The target was ferredoxin 1 from Pseudomonas putida.

Target sequence: TFVVTDNCIKCKYTDCVEVCPVDCFYEGPNFLVIHPDECIDCALCEPECPAQAIFSEDEVPSGMENFIELNAELAEIWPNITERKDALPDAEEWDGKPGKIADLER

Starting minibinder sequence: SKKAKEAYDYVLKIMKKFYRALKKIVYKHVKSEKRRDKIMKEIREIFRELFEIVMKIIKILYN

Modelled complex:
Amino acid sequence: TFVVTDNCIKCKYTDCVEVCPVDCFYEGPNFLVIHPDECIDCALCEPECPAQAIFSEDEVPSGMENFIELNAELAEIWPNITERKDALPDAEEWDGKPGKIADLER
Amino acid sequence: SKKAKEAYDYVLKIMKKFYRALKKIVYKHVKSEKRRDKIMKEIREIFRELFEIVMKIIKILYN
């Protein structure tokens, strides 16, 4: 599976959603997650993320392993997103800032 | 190549529309959530194989 990690938080660019052939993305107020059981491992979303926040489960950066379980958890409670949307208003301001999990909105 | 990327993007959009159409058909005709989940899982496995086939075809056409 692929995993959405920290830099997506407060950015939510959604470019990845457009290229997913099976619509396995789920959206919260300021973050996106991938449903690990629905993902078909095509890797299409990874290069499309402007925030470079999406990784193969095996390549998740050190210190971000908690996002693996977080994606699985939130994909079960958040609504499915199938169409690209505008990024959050302050995405460019927050893009690249570390430790944004504290800002995660459920 | 640029032509290969354009062909790839076009086919991907068609695959996405096809997946959505199949999901609508499944949900229209199958009312059990358990059966829906099982069928959609099988469809996603088929789409994984289809994606690999499409990648090979595009590579042949534009290699």

All structures and outcomes here are computed predictions, and none has been tested by experiment.

## Variant 1

The first edits to the binder were Lys16→Ile/Phe47→Val/Phe51→Leu. Lys16, on helix 1, had formed a salt bridge with target Asp23 and hydrogen bonds to the target backbone at Val17 and Cys20. On helix 2, Phe47 had grazed target Val22 and Ile40, while Phe51 lay against target Cys42 and Leu44.

The combination was expected to hurt, so the starting design remained the baseline. The variant could not be placed on the target with confidence. Isoleucine cannot replace lysine's polar bonds, a plausible cause, though shrinking both aromatic residues may also have mattered.

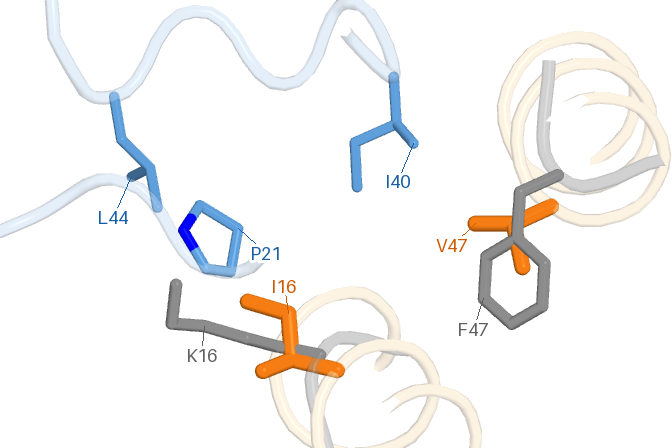
Lys16→Ile/Phe47→Val with the old binder overlaid on the new pose: old side chains gray, new ones orange, and target Pro21, Ile40 and Leu44 blue. Only one of the repeated predictions is pictured each time, with dashes for its possible hydrogen bonds; some don't hold up in repeat predictions, and the text doesn't count them.

## Variant 2

Tyr8→Arg replaced a helix 1 ring that had rested on target Leu44.

This edit was expected to help, and it entered the baseline. Arg8 kept the Leu44 contact and added a salt bridge to target Glu48. Arginine probably suited the spot because its long stem can lie against a hydrophobic neighbor while its charged tip reaches an acid.

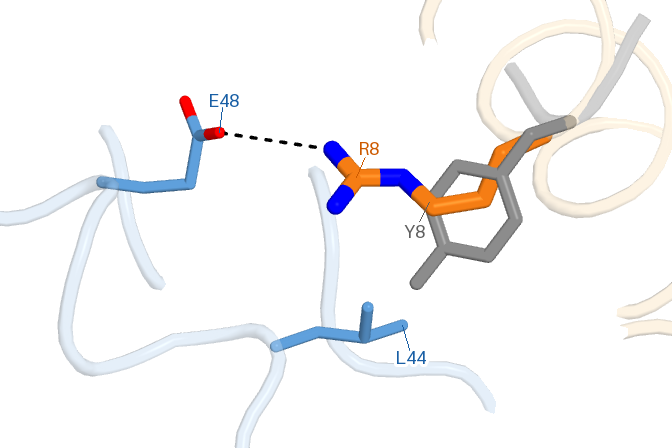
Tyr8→Arg beside target Leu44 and Glu48.

## Variant 3

Asp9→Asn/Lys17→Arg changed two helix 1 residues that had made no lasting contact with the target.

Little difference was expected, and the baseline stood. Asn9 only brushed target Val19 and Arg17 found no partner, as might be anticipated for mild substitutions outside the main interface.

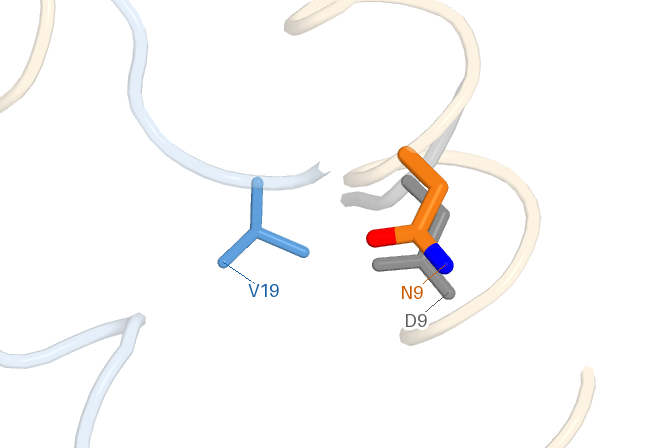
Asp9→Asn near target Val19.

## Variant 4

In Glu6→Ile/Arg8→Glu/Leu61→Ile, only binder Arg8 had been engaged, through target Leu44 and Glu48.

The set was expected to neither help nor hurt and was dropped. None of the new residues held a contact, and binder Arg44 came off target Val22. The contacts do not explain why these losses were tolerated, but the Glu48 salt bridge appeared dispensable.

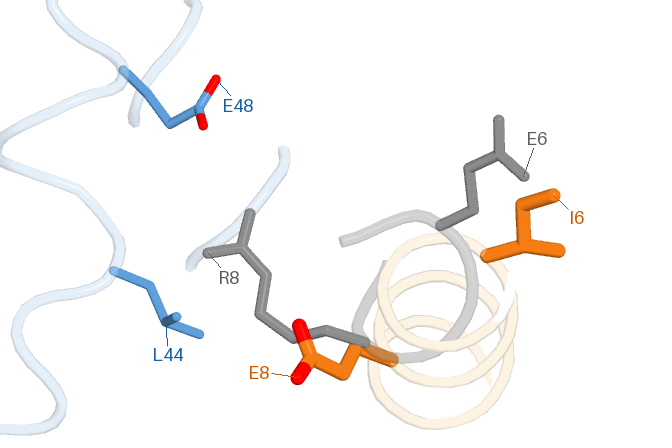
Glu6→Ile/Arg8→Glu, with target Leu44 and Glu48.

## Variant 5

Lys16→Ile/Tyr19→Trp altered neighboring turns of helix 1. Lys16 had bonded to the target's backbone and Asp23, and Tyr19 had leaned on target Val22.

This pair was expected to hurt badly and was discarded. No reliable pose emerged. Losing the lysine's charged amine was again a likely cause, although the bulkier tryptophan could have contributed.

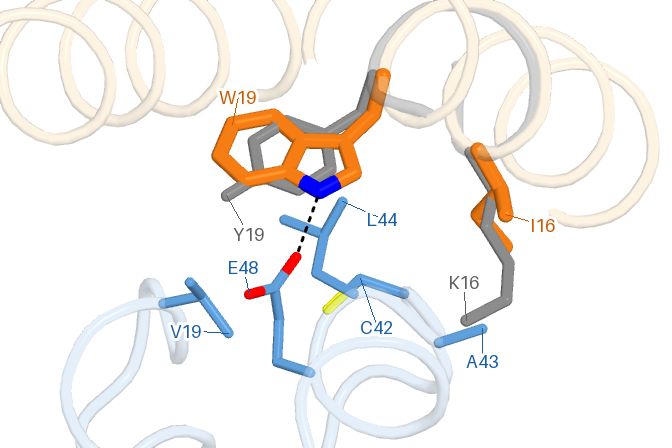
Lys16→Ile/Tyr19→Trp with the old binder overlaid on the new pose, near target Val19, Cys42, Leu44 and Glu48.

## Variant 6

Leu12→Asp/Phe51→Tyr added polarity at two hydrophobic binder positions. Leu12 had covered target Val19, Pro21 and Leu44, and Phe51 had met target Cys42 and Leu44.

The expected effect was neutral, leaving the baseline unchanged. Asp12 still reached Val19 and Leu44, and Tyr51 kept the old ring's partners. Binder Arg48 gained a hydrogen bond to the backbone of target Cys39, while binder Arg8 left Leu44. The similar shapes of old and new side chains may have preserved the fit.

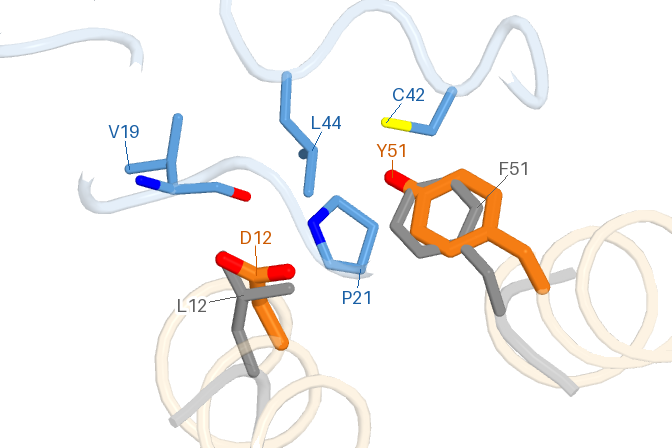
Leu12→Asp/Phe51→Tyr against target Val19, Pro21, Cys42 and Leu44.

## Variant 7

Next came Arg20→Tyr/Arg44→Asp/Phe51→Ile. Binder Arg20 had formed salt bridges with target Asp23 and Glu83 and a hydrogen bond to the backbone of target Thr82. On helix 2, Arg44 had touched target Val22 and Glu38, and Phe51 target Cys42 and Leu44.

No net change was expected, and the edits were set aside. Tyr20 hydrogen-bonded to Asp23, Asp44 met target Ile40, and Ile51 sat on target Pro21 and Cys42. Binder Lys16 lost its backbone bonds, but binder Lys13 gained a salt bridge to target Glu18. The new contacts may have offset the lost ones.

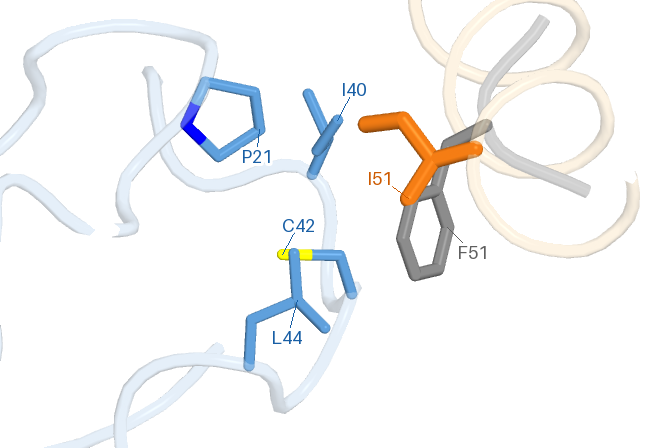
Phe51→Ile among target Pro21, Ile40, Cys42 and Leu44.

## Variant 8

Lys38→Arg changed a helix 2 residue with no stable target partner.

It was expected to make no real difference and was not kept. Arg38 also stayed clear of the target and preserved the charge, which probably explains the result. Binder Arg44 shifted from target Val22 toward Ile40 and the Asp37 backbone.

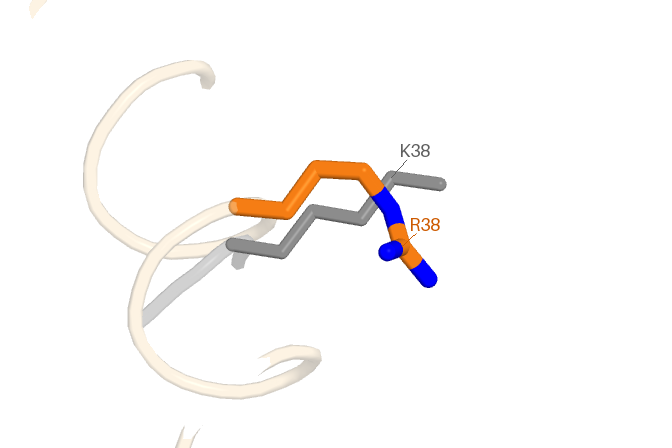
Lys38→Arg, with no target residue near enough to show.

## Variant 9

Lys16→His/Arg20→Tyr replaced both binder residues that had formed salt bridges with target Asp23.

The pair was expected to hurt severely, and the baseline held. The binder's placement became uncertain. Tyr20 had been tolerated alongside other edits in variant 7, so suspicion fell on histidine, which is shorter than lysine and mostly uncharged. Losing both positive charges together may have compounded the damage.

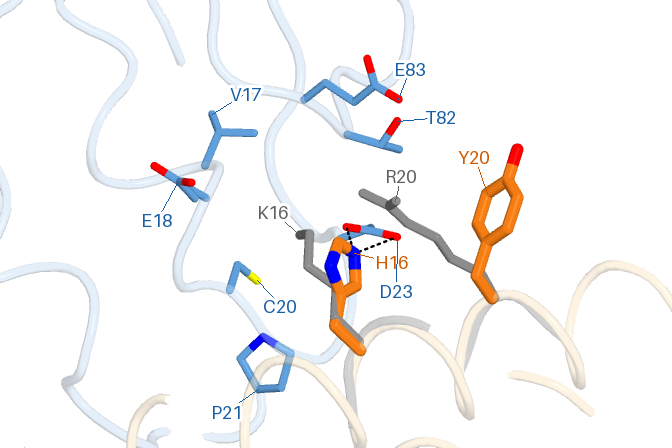
Lys16→His/Arg20→Tyr near target Val17, Cys20, Asp23 and Glu83.

## Variant 10

Leu12→Tyr/Phe51→Tyr changed the binder residues that had shared target Leu44, with Leu12 also touching target Val19 and Pro21, and Phe51 target Cys42.

These edits were expected to hurt and were rejected. There was no dependable pose. The variant differed from variant 6 only at position 12, suggesting that a tyrosine there was too bulky, at least alongside Tyr51.

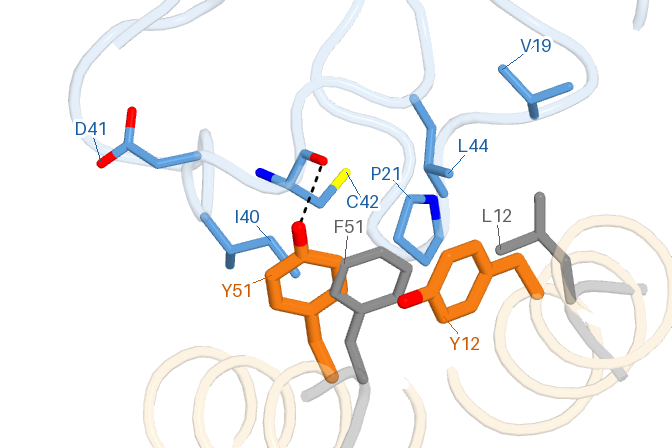
Leu12→Tyr/Phe51→Tyr with target Val19, Pro21, Cys42 and Leu44.

## Variant 11

Met15→Trp/Arg44→Tyr put an aromatic residue on each helix. Met15 had just reached target Pro21, and Arg44 had rested on target Val22 and Glu38.

Together they were expected to help, and both joined the baseline. Trp15 lay against Pro21 and hydrogen-bonded to its backbone, while Tyr44 covered target Val22, Glu38 and Ile40. Binder Tyr19 gained a hydrogen bond to the Val22 backbone, though binder Arg8 and Leu12 left target Leu44. Either ring might have improved the fit against these target loops.

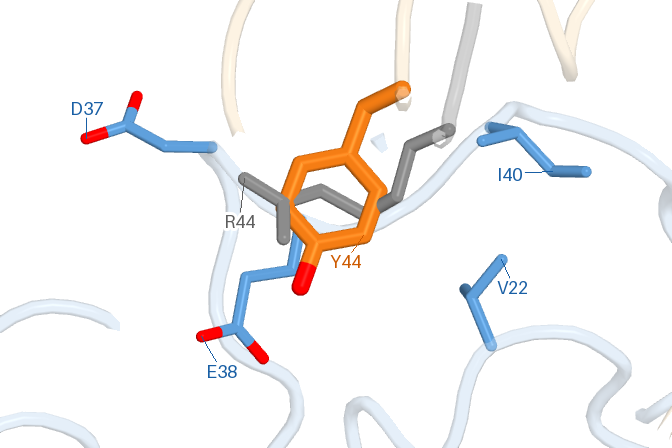
Arg44→Tyr beside target Val22, Asp37, Glu38 and Ile40.

## Variant 12

Leu12→Val/Phe51→Met/Lys59→Ala followed. In the new baseline, binder Leu12 had touched target Val19 and Pro21, Phe51 had spanned target Pro21, Ile40, Cys42 and Leu44, and Lys59 had lacked a partner.

The trio was expected to hurt and went no further. Val12 retained only Val19, Met51 lost Leu44, and binder Trp15 lost its hydrogen bond. A flexible methionine may have covered this patch less well than a flat ring, but its effect was not isolated.

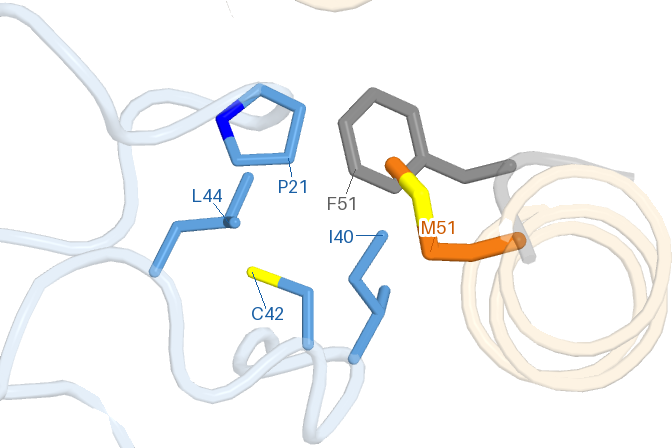
Phe51→Met among target Pro21, Ile40, Cys42 and Leu44.

## Variant 13

Phe47→Val shortened a helix 2 side chain that had lightly touched target Val22 and Ile40.

The edit was expected to hurt slightly, so Phe47 stayed. Val47 brushed only Val22, and binder Tyr19 lost its hydrogen bond to that residue while binder Tyr44 slipped off it. The phenylalanine may have helped position its aromatic neighbors.

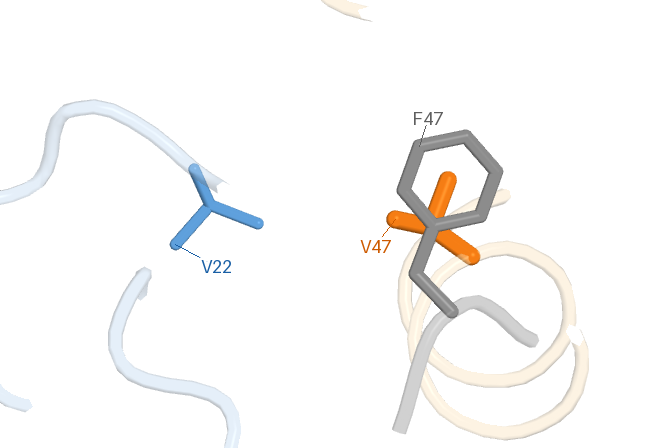
Phe47→Val next to target Val22.

## Variant 14

Leu12→Val/Ile14→Glu/Trp15→Met reworked helix 1. Leu12 had contacted target Val19 and Pro21, Trp15 had both rested on and bonded to Pro21, and Ile14 had been outside the interface.

This set was expected to help and became the baseline. Val12 settled on target Pro21 and Leu44, Met15 only skimmed Pro21, and Glu14 had no partner. Binder Lys16 bonded to the target backbone at Val17 and Cys20, leaving Glu18, and binder Arg8 traded target Glu48 for Leu44. Smaller side chains may have let the helix seat better, though no single edit could be credited.

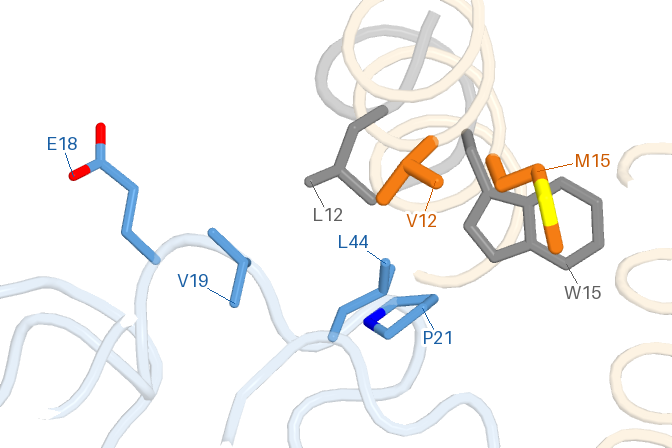
Leu12→Val/Trp15→Met with target Glu18, Val19, Pro21 and Leu44.

## Variant 15

Glu6→Arg/Lys13→Arg/Tyr44→Arg added three arginines to the binder. Of the old residues, only Tyr44 had consistently touched the target, at Val22 and Glu38.

The change was expected to hurt greatly and was abandoned. With no trustworthy pose, the cause was unclear, but removing the ring was the most direct change to the interface.

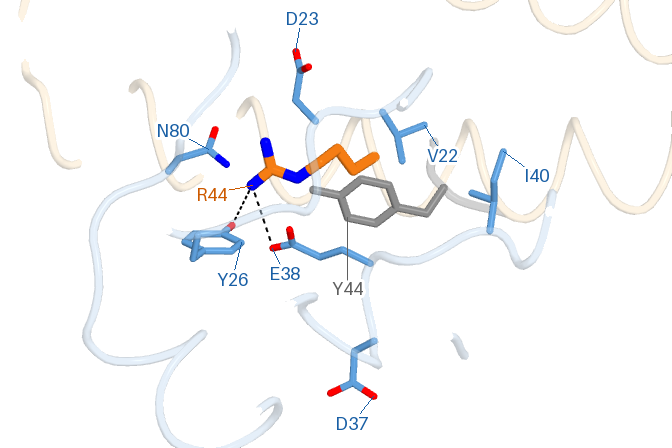
Tyr44→Arg near target Val22, Asp23, Glu38 and Ile40.

## Variant 16

Lys31→Gly/Tyr44→Arg changed a binder loop residue that had no target partner, along with the tyrosine on target Val22 and Glu38.

The baseline stayed, as this pair was expected to hurt. Arg44 reached the same partners, but binder Tyr19 lost its bond to the Val22 backbone and its contact with target Asp23. Tyr44 may therefore have supported Tyr19, although glycine could also have loosened the loop.

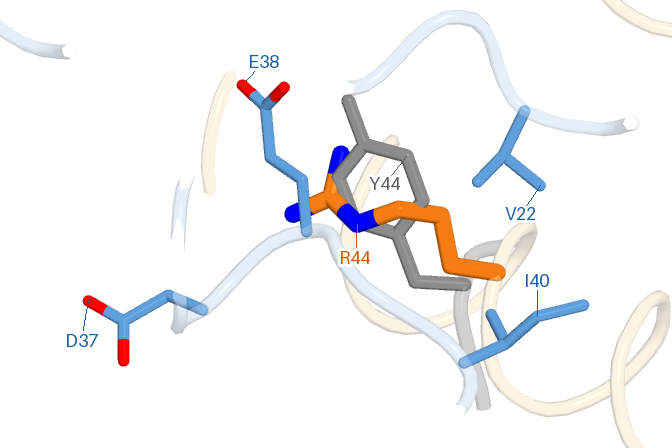
Tyr44→Arg beside target Val22, Asp37, Glu38 and Ile40.

## Variant 17

Tyr44→Arg/Phe51→Met removed two rings from helix 2, the first from target Val22 and Glu38 and the second from target Cys42 and Leu44.

Doing so was expected to hurt heavily, and neither edit was kept. The binder had no convincing placement, perhaps because two flexible chains could not replace the rigid aromatic surfaces.

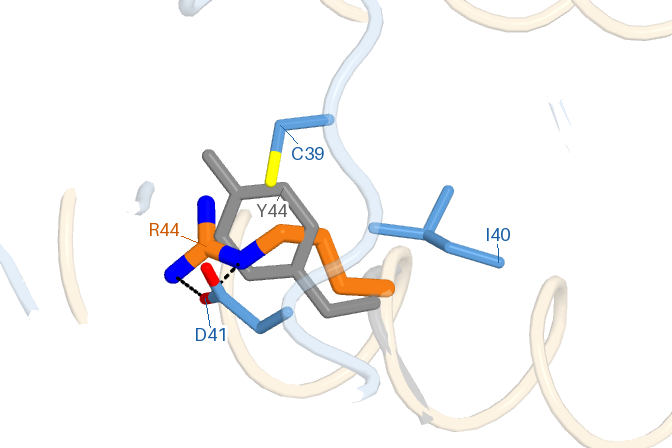
Tyr44→Arg with the old binder overlaid on the new pose, near target Cys39, Ile40 and Asp41.

## Variant 18

Tyr44→Arg/Ile46→Val/Lys56→Arg combined a change at the contact with target Val22 and Glu38 with two conservative helix 2 edits outside the interface.

The variant was expected to hurt substantially and was discarded. Its pose was unresolved. Every variant that restored Arg44 had fared worse, pointing to the loss of Tyr44, although that edit was never made alone.

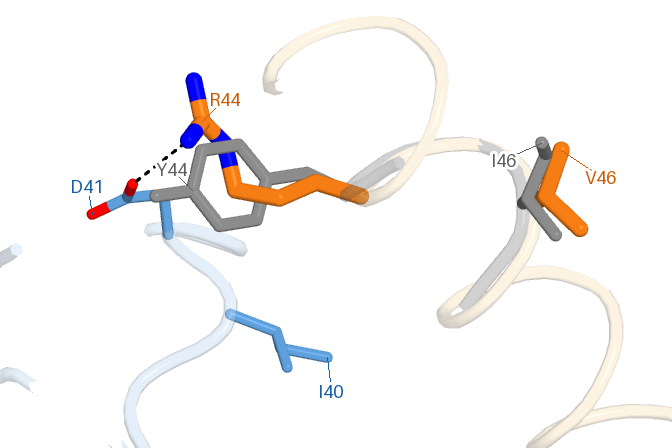
Tyr44→Arg/Ile46→Val with the old binder overlaid on the new pose, near target Ile40 and Asp41.

## The resulting design

The best design was variant 14: SKKAKEARDYVVKEMKKFYRALKKIVYKHVKSEKRRDKIMKEIYEIFRELFEIVMKIIKILYN

It carried Tyr8→Arg/Leu12→Val/Ile14→Glu/Arg44→Tyr, with position 15 back at methionine. Together these edits were expected to help greatly relative to the start, and the interface was predicted with moderate confidence.

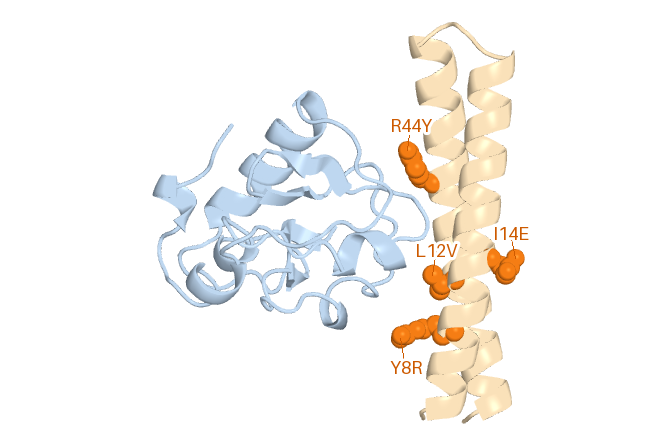
The final complex, with the target pale blue, the binder pale orange and side chains that differ from the start as orange spheres.

## What this target wants

On helix 1, the predictions favored positive charge facing target Asp23. Binder Lys16 paired with that acid and bonded to the nearby backbone, and every variant replacing it did worse, always alongside other edits. Binder Arg20 bridged target Asp23 and Glu83 but seemed more replaceable, as did Arg8 beside target Leu44. Binder position 12 suited a compact residue such as valine.

The predictions also favored aromatic rings against the target's loops: binder Tyr19, Tyr44 and Phe47 around target Val22, and binder Phe51 over target Cys42 and Leu44, where tyrosine and isoleucine were tolerated in combinations. Binder Arg48, never edited, supplied a salt bridge to target Asp41 and hydrogen bonds to the adjacent backbone.

The predictions argued against losing Lys16, putting a bulky ring at position 12, shrinking Phe47, using methionine at position 51 or returning position 44 to arginine. Most of these cautions came from combined edits and remain inferences.